The target was a bacterial MmcQ/YjbR family DNA-binding protein.

Target sequence: MSFSGATEEVQWEDHLLFKVGGKIFVISALDNTAENMMSMKCDPEIFDELVESEGIVPAPYLAKAKWIAVKKNCRLKPAELKALIKTSYNLVFQKLPKRVKTEIQFPS

Starting antibody Fv, numbered sequentially along each chain: VH: EVQLVESGGGLVQPGGSLRLSCVASGFTSSFLSENWVRQAPGKGLEWLSYINDLFDLIYYADSVKGRFTISRDNAKNSMYLQMNSLRAEDTAVYYCVRLDSVRDSSGSPYLRASWGQGTLVTVSS VL: DIVMTQSPLSLPVTPGEPASISCRSSQSVRIGGNSALDWYLQKPGQSPQLLIYLASKRASGVPDRFSGSGSGTDFTLKISRVEAEDVGVYYCMQTYDLLTFGQGTRLEIK

Predicted starting complex, target first:
């Protein structure tokens, strides 16, 4: 996936973190046996409805922040998952300091 | 092991201010979040505030919202609690509590809490 | 917020006898196959010390007379034979979301 300014790093031994401007927008499990495949920030307006879906739950430790966890048994199509990831990126990007947003959009 | 040291407690008059510090030492690759928790004399544990810089999250208990401000200086590996408009009921031992996302020896994931020794705040005339 | 409710709040125990403390959460604290529920002992004048994590797993150095059970919303801490060093206040704490604590159970030797 190609998001401006996105970086990745391993954290907590077994998770891959995707960051923009130093802030996480996606967490991916490195262990393919993990129940939760990915976690991301969700639009607060659809959070309650979305977590009612099979295979989508409030993210562990991050439910108050309206993060969702997507399980392997979810019914999301690849395009729908990609849209949720893009929404997470946008939500995190918009809260970055203006200088940081400018550097990401217009790199020297 | 992570070690946490609180400082900044003391005696202050009602309406006054104090700034608490919590300095962490040790390995930090599992770091998730930091919290302030207090315990008034003879009372139970009360969560006050949460900061998670990676997710850009800050939360407060209603009892302190608007009066207390949590912050973090990543370069110094330190967390702070700015306490304003202090009241007698704020008298307590204040603990910093750090949460790390780890796995135990059997591979089970959990949040490991590390507690500092506490710093006493006394709000009295 | 997740409310944690302990019972009893006061627990006088004869040395050598068992003790049992209940903790209930206002909503499930289950994450996968485990529950994000910890038990602490606070001895007089000390910071809380971890006894049990993930509802049932003993922390390092904790004697095997301490055991935890339960899942989801309903949890129990048991001490098979209470010793004098077990005196203090016991707390359950959930780590599913923002930290919340039970009211505490004061264990005393009678």
């Amino acid at each position: 996936m190609s998001f401006s300014g996105a970086t990745e790093e391993v954290q907590w031994e077994d998770h891959l973190l995707f960051k923009v401007g130093g802030k996480i927008f996606v967490i991916s499990a490195l262990d393919n046996t993990a129940e939760n495949m990915m976690s991301m920030k969700c639009d607060p307006e659809i959070f309650d409805e979305l977590v009612e879906s099979e295979g989508i739950v409030p993210a562990p430790y991050l439910a108050k922040a309206k993060w969702i966890a997507v399980k392997k048994n979810c019914r999301l199509k690849p395009a729908e998952l990609k849209a949720l990831i893009k929404t997470s990126y946008n939500l995190v990007f918009q809260k970055l300091p203006k200088r940081v947003k400018t550097e990401i959009q217009f790199p020297s | 092991e992570v070690q946490l040291v609180e400082s900044g407690g003391g005696l202050v008059q009602p309406g006054g201010s104090l700034r608490l510090s919590c300095v962490a030492s040790g390995f930090t690759s599992s770091f998730l979040s930091e919290n302030w928790v207090r315990q008034a004399p003879g009372k139970g544990l009360e969560w006050l505030s949460y900061i998670n810089d990676l997710f850009d999250l800050i939360y407060y208990a209603d009892s302190v919202k608007g009066r207390f401000t949590i912050s973090r200086d990543n370069a110094k590996n330190s967390m702070y609690l700015q306490m304003n408009s202090l009241r007698a009921e704020d008298t307590a031992v204040y603990y910093c509590v750090r949460l790390d996302s780890v796995r135990d020896s059997s591979g089970s994931p959990y949040l490991r809490a590390s507690w500092g020794q506490g710093t006493l705040v006394t709000v009295s005339s | 917020d997740i409310v944690m409710t302990q019972s009893p709040l006061s627990l006088p125990v004869t040395p050598g006898e068992p003790a049992s403390i209940s903790c209930r959460s206002s909503q499930s604290v289950r994450i996968g196959g485990n529950s994000a529920l910890d038990w602490y002992l606070q001895k007089p004048g000390q910071s809380p010390q971890l006894l049990i994590y993930l509802a049932s797993k003993r922390a390092s150095g904790v004697p095997d007379r301490f055991s935890g059970s339960g899942s989801g919303t309903d949890f129990t801490l048991k001490i098979s034979r209470v010793e004098a060093e077990d005196v203090g206040v016991y707390y359950c704490m959930q780590t599913y979301d923002l930290l919340t604590f039970g009211q505490g159970t004061r264990l005393e030797i009678k």

All structures here were modeled, so every effect on binding is a prediction, not a measurement.

The first step combined VH Phe31→Leu, Leu54→Trp, Phe55→Leu and Leu57→Phe, and in terms of predicted binding it was neither a gain nor a loss. VH Trp54 spread over target Trp12, Ile24, Ile27 and Leu62, much of the patch Phe55 had covered, while Leu55 kept only Leu62 and Trp67. Backbone hydrogen bonds from VH 31 to target Trp12 and VH 54 to Ile24 disappeared, and VH Phe57 added target Lys64 to its Ala65 contact. Gains and losses may have canceled, and the starting sequence remained the working design.

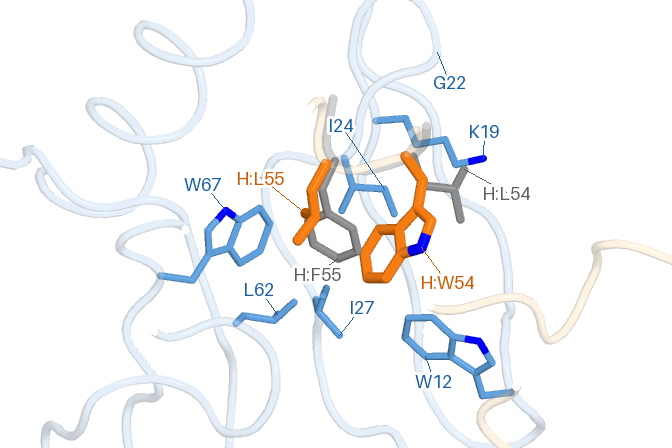
VH Leu54→Trp and Phe55→Leu near target Trp12, Ile24, Ile27, Leu62 and Trp67, with old side chains gray, new ones orange and target residues blue. Throughout, dashed lines are the polar contacts of just the one model drawn; the description keeps to bonds found in a majority of the models.

With VL Ile31→Ala, predicted binding stayed put. Alanine still lay against target Pro60 and Tyr61, suggesting that this CDR-L1 site needed little bulk, although VH Phe31, Leu32 and Phe55 lost contacts with target Trp12. Isoleucine was retained.

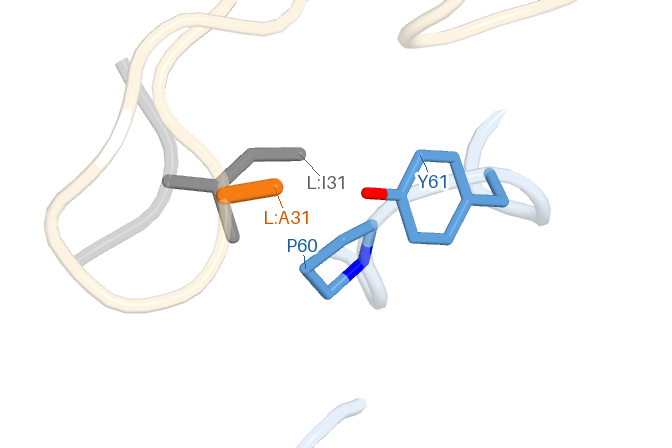
VL Ile31→Ala beside target Pro60 and Tyr61.

Next came VH Leu54→Ile, which appeared to leave modeled binding essentially unaffected. Leucine had packed against target Ile24 and shared a backbone hydrogen bond with it, whereas isoleucine only brushed Gln11, Trp12 and Ile24. A new salt bridge from VH Asp56 to target Lys23 may have helped compensate. The change was not kept.

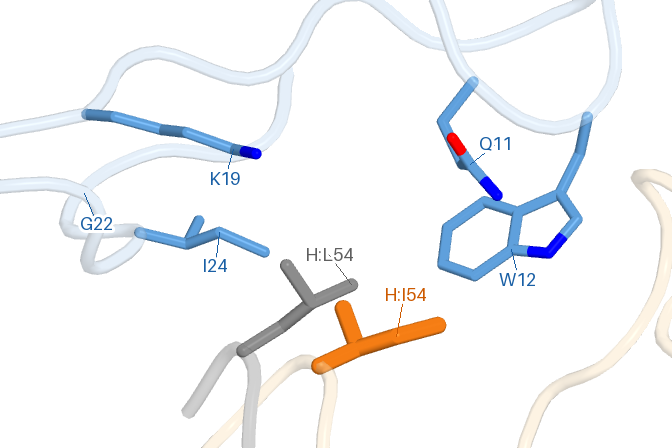
VH Leu54→Ile with target Gln11, Trp12 and Ile24.

After VH Leu111→Asp, the complex was predicted to form far less readily. This CDR-H3 leucine had rested on target Tyr61, and the variant could not be placed reliably on the target. With no new contacts to inspect, one plausible inference was that a short, charged side chain was too costly to bury against that ring. Leucine stayed.

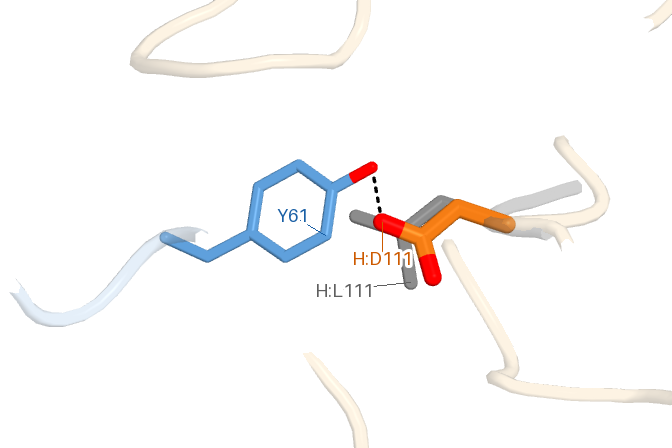
VH Leu111→Asp beside target Tyr61.

What VH Ser30→Thr, Tyr59→Thr and Leu111→Ala did together with VL Ile31→Leu, basically, was reduce predicted binding sharply. Again, no trustworthy binding arrangement emerged. The original residues had contacted target Trp12, Lys64 and Ala65, Tyr61, and Pro60 and Tyr61, respectively. Shrinking VH 59 and 111 could have removed useful packing, but no single change could be blamed, and all were dropped.

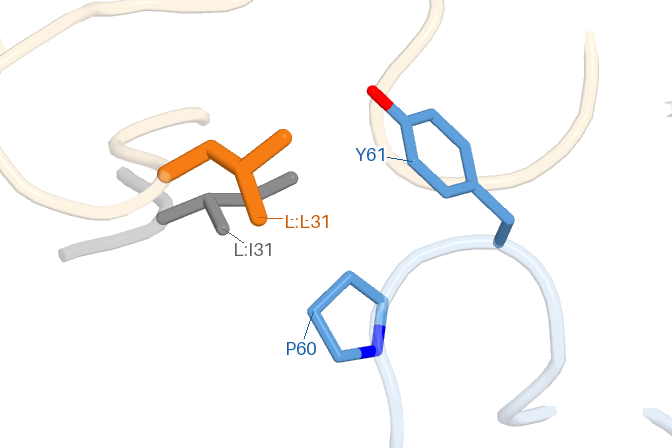
VL Ile31→Leu near target Pro60 and Tyr61.

When VH Leu111→Phe was introduced, predicted binding stayed about the same. The ring kept the contact with target Tyr61 and also reached Trp12. Elsewhere, VH Arg103 gained a salt bridge to target Glu13, while VH Ser29 lost its hydrogen bond to Gln11. There seemed to be room for an aromatic group but no clear reward, so the working design stood.

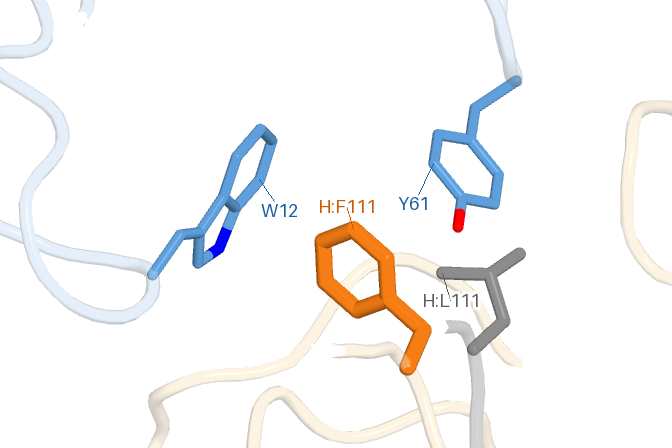
VH Leu111→Phe with target Trp12 and Tyr61.

In terms of predicted binding, VH Ser101→Met was an improvement over the working design. Serine at this CDR-H3 position had touched only target Trp12, while methionine packed against both Trp12 and Tyr61. Its long, flexible, sulfur-containing side chain suits aromatic surfaces, and bridging these rings probably explained the gain. Met101 was carried forward.

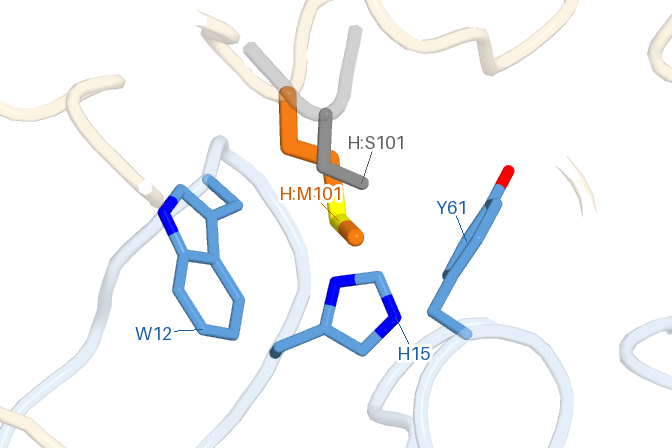
VH Ser101→Met among target Trp12, His15 and Tyr61.

With VH Asp56→Gln on that background, predicted binding went up. Aspartate in CDR-H2 had simply rested against target Lys23. Glutamine kept that contact, packed against Lys95, and hydrogen-bonded to the backbone of Val92, while its own backbone bonded to Lys95. A longer, neutral amide apparently suited this helix better than a short acid, despite the nearby lysines. Gln56 joined the working design.

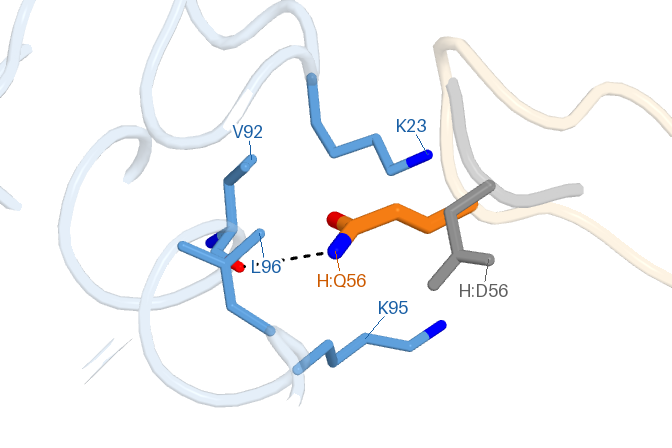
VH Asp56→Gln with target Lys23, Val92, Lys95 and Leu96.

The next step modeled VH Leu54→Ser, Arg103→Lys, Pro109→Phe and Leu111→Gln, and the set appeared to enhance binding. VH Phe109 packed on target Trp12, where proline had made no lasting contact. The others preserved existing interactions: Ser54 its packing and backbone bond with target Ile24, Lys103 the salt bridge to Asp14, and Gln111 the contact with Tyr61. VH 111 could therefore accommodate a polar residue, at least a neutral one.

Elsewhere, VH Ser30 gained hydrogen bonds to target Glu9 and Lys19, and VH Phe31 gained packing on Gln11. Hydrogen bonds from VH Asp53 to target Lys23 and VH Tyr59 to Ala65 were lost, as was the salt bridge from VL Asp1 to Lys64. Credit belonged to the combination, which became the working design.

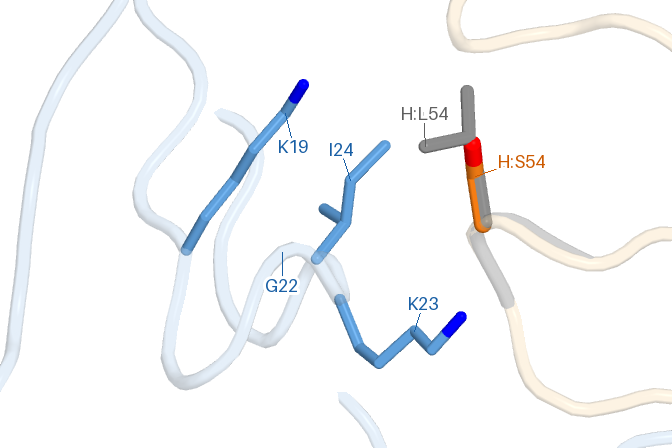
VH Leu54→Ser beside target Lys19, Gly22, Lys23 and Ile24.

Once the binder underwent VH Gln56→Met with VL Ile31→Leu, Asp97→Glu and Leu98→Arg, its complex was expected to form much less readily. The antibody shifted on the target, and none of the new residues held a stable contact. Methionine could not reproduce the amide's hydrogen bond to target Val92, and VL Arg98 put a positive charge where leucine had packed on target Lys64. Either might have contributed, and the set was discarded.

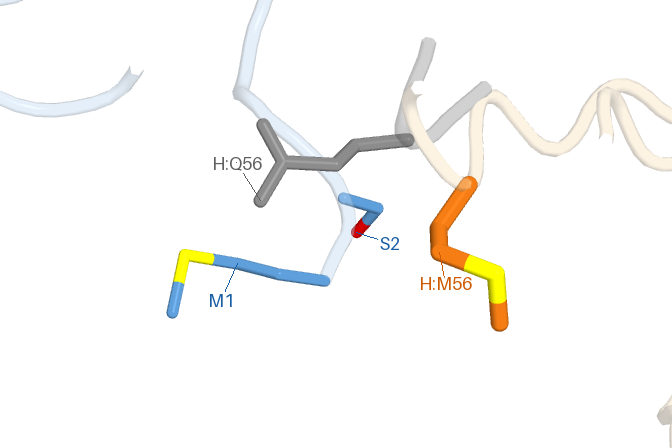
VH Gln56→Met near target Met1 and Ser2, with the old binder overlaid on the new pose.

What VH Phe31→Leu, Phe55→Tyr and Gln56→Tyr plus VL Tyr96→Met did was greatly reduce modeled binding. VH Leu31 lost the packing phenylalanine had made on target Gln11, Trp12, Leu17 and Ile27. VH Tyr55 left the patch of Ile24, Ile27, Leu62 and Trp67 and only grazed Lys95, while Tyr56 lay against Leu91 and Lys95 without the earlier hydrogen bonds. VL 96 remained marginal at target Tyr61. Losing so much hydrophobic contact together was a likely cause, and nothing was kept.

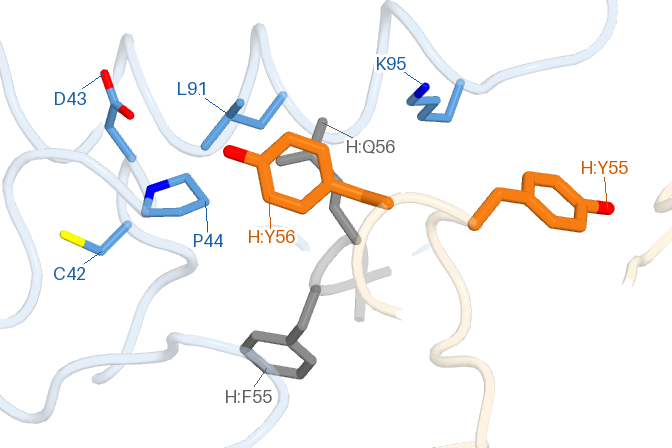
VH Gln56→Tyr and Phe55→Tyr near target Cys42, Asp43, Pro44, Leu91 and Lys95, with the old binder overlaid on the new pose.

When VH Ser30→Asp, Phe31→Tyr, Phe55→Ile and Phe109→Asn were introduced, predicted binding weakened substantially. VH Asp30 formed a salt bridge with target Lys19 but sat close to the like-charged Glu9, whereas serine had hydrogen-bonded to both. VH Tyr31 kept target Trp12 but traded its other partners for Ile24 and Leu62, Ile55 lost Ile27, and Asn109 no longer packed on Trp12. Repulsion and poorer packing were both plausible causes, and the working design was unchanged.

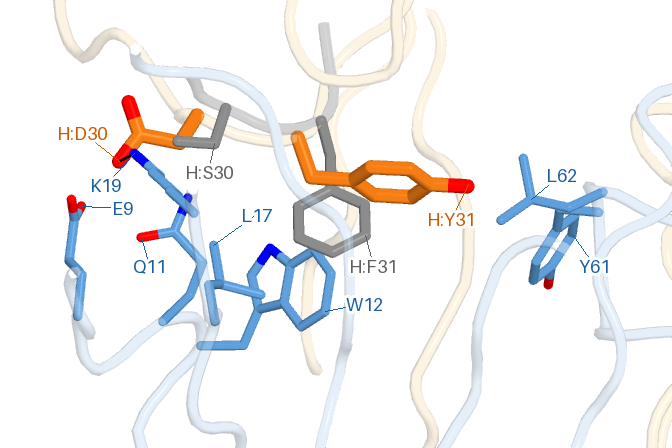
VH Phe31→Tyr and Ser30→Asp near target Glu9, Gln11, Trp12, Leu17, Lys19, Tyr61 and Leu62.

For predicted binding, VL Gly32→Asp was neither a gain nor a loss. Glycine had made no consistent target contact, and aspartate only skimmed target Asn36 and Pro60. The charge probably stayed exposed to solvent at the edge of the interface. It was not adopted.

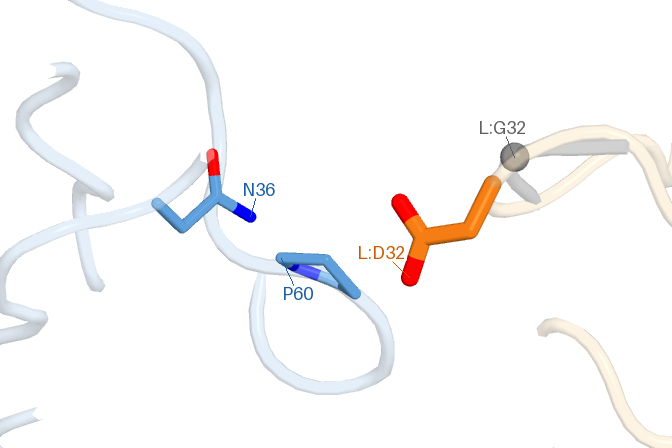
VL Gly32→Asp near target Asn36 and Pro60.

With VL Val29→Leu, computed binding held roughly level. Neither residue engaged the target, so the differences were indirect: for example, VH Phe109 picked up target His15, while VH Gln56 lost its packing on Val92. Valine remained in place.

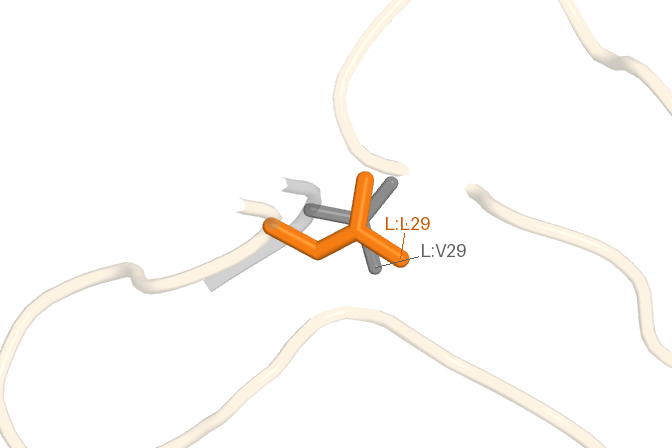
VL Val29→Leu, with no target residue close enough to be drawn.

Modeling VH Tyr59→Trp and Phe109→Ile with VL Thr95→Leu and Tyr96→Leu suggested impaired binding. VH Trp59 added target Ala65 to its Lys64 contact, VH Ile109 still packed on Trp12, and both VL positions stayed only loosely against Tyr61. These contacts did not explain the decline, and the changes were left out.

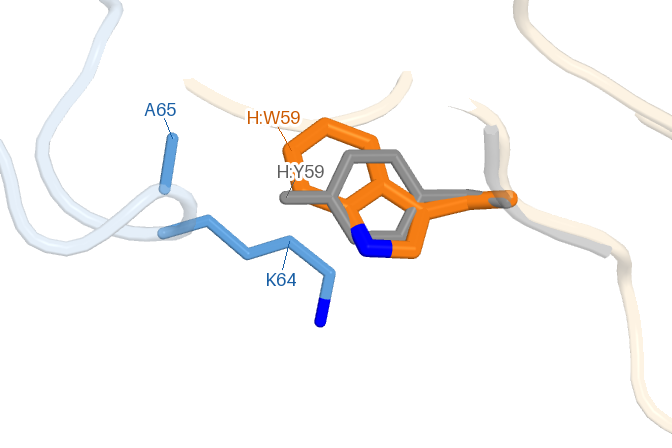
VH Tyr59→Trp beside target Lys64 and Ala65.

The best design overall was the one from step nine, carrying VH Leu54→Ser, Asp56→Gln, Ser101→Met, Arg103→Lys, Pro109→Phe and Leu111→Gln. It was predicted to bind far better than the start, with a confidently modeled interface.

Its sequence: VH: EVQLVESGGGLVQPGGSLRLSCVASGFTSSFLSENWVRQAPGKGLEWLSYINDSFQLIYYADSVKGRFTISRDNAKNSMYLQMNSLRAEDTAVYYCVRLDMVKDSSGSFYQRASWGQGTLVTVSS VL: DIVMTQSPLSLPVTPGEPASISCRSSQSVRIGGNSALDWYLQKPGQSPQLLIYLASKRASGVPDRFSGSGSGTDFTLKISRVEAEDVGVYYCMQTYDLLTFGQGTRLEIK

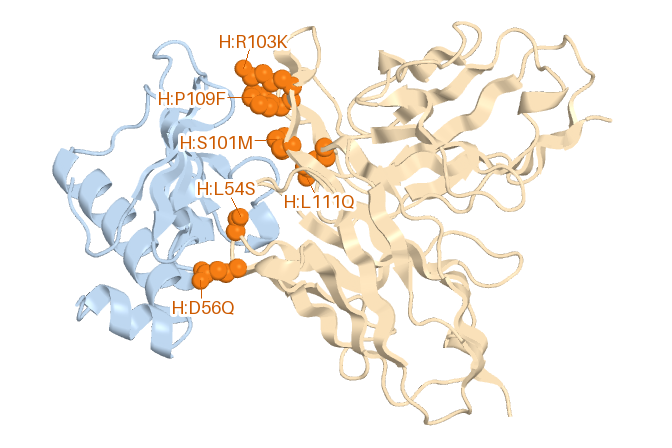
The whole final complex, with the target pale blue, the binder pale orange and side chains that differ from the start as orange spheres.

For this target, the predictions favored an interface carried mostly by VH. The clearest individual preferences were a long, flexible hydrophobe at VH 101, spanning target Trp12 and Tyr61, and a neutral amide at VH 56, reaching Val92 and Lys95. The best model also used phenylalanines at VH 31, 55 and 109 to cover target Trp12 and the hydrophobic surface of Leu17, Ile24, Ile27, Leu62 and Trp67, although these were never varied alone.

Around that core, the favored design had a small hydroxyl at VH 30 between target Glu9 and Lys19, an acid at VH 53 for Lys23, a base at VH 103 for Asp14, and an uncharged side chain at VH 111 against Tyr61. VH Ser54 lay along target Ile24, with VH Leu57, VH Tyr59 and VL Leu98 covering Lys64 and Ala65. The single changes tried in CDR-L1 offered little. The predictions argued most directly against aspartate at VH 111. On the weaker evidence of combined changes, they also discouraged an acid at VH 30, a positive charge at VL 98, and replacing several of the core phenylalanines in the best design at once.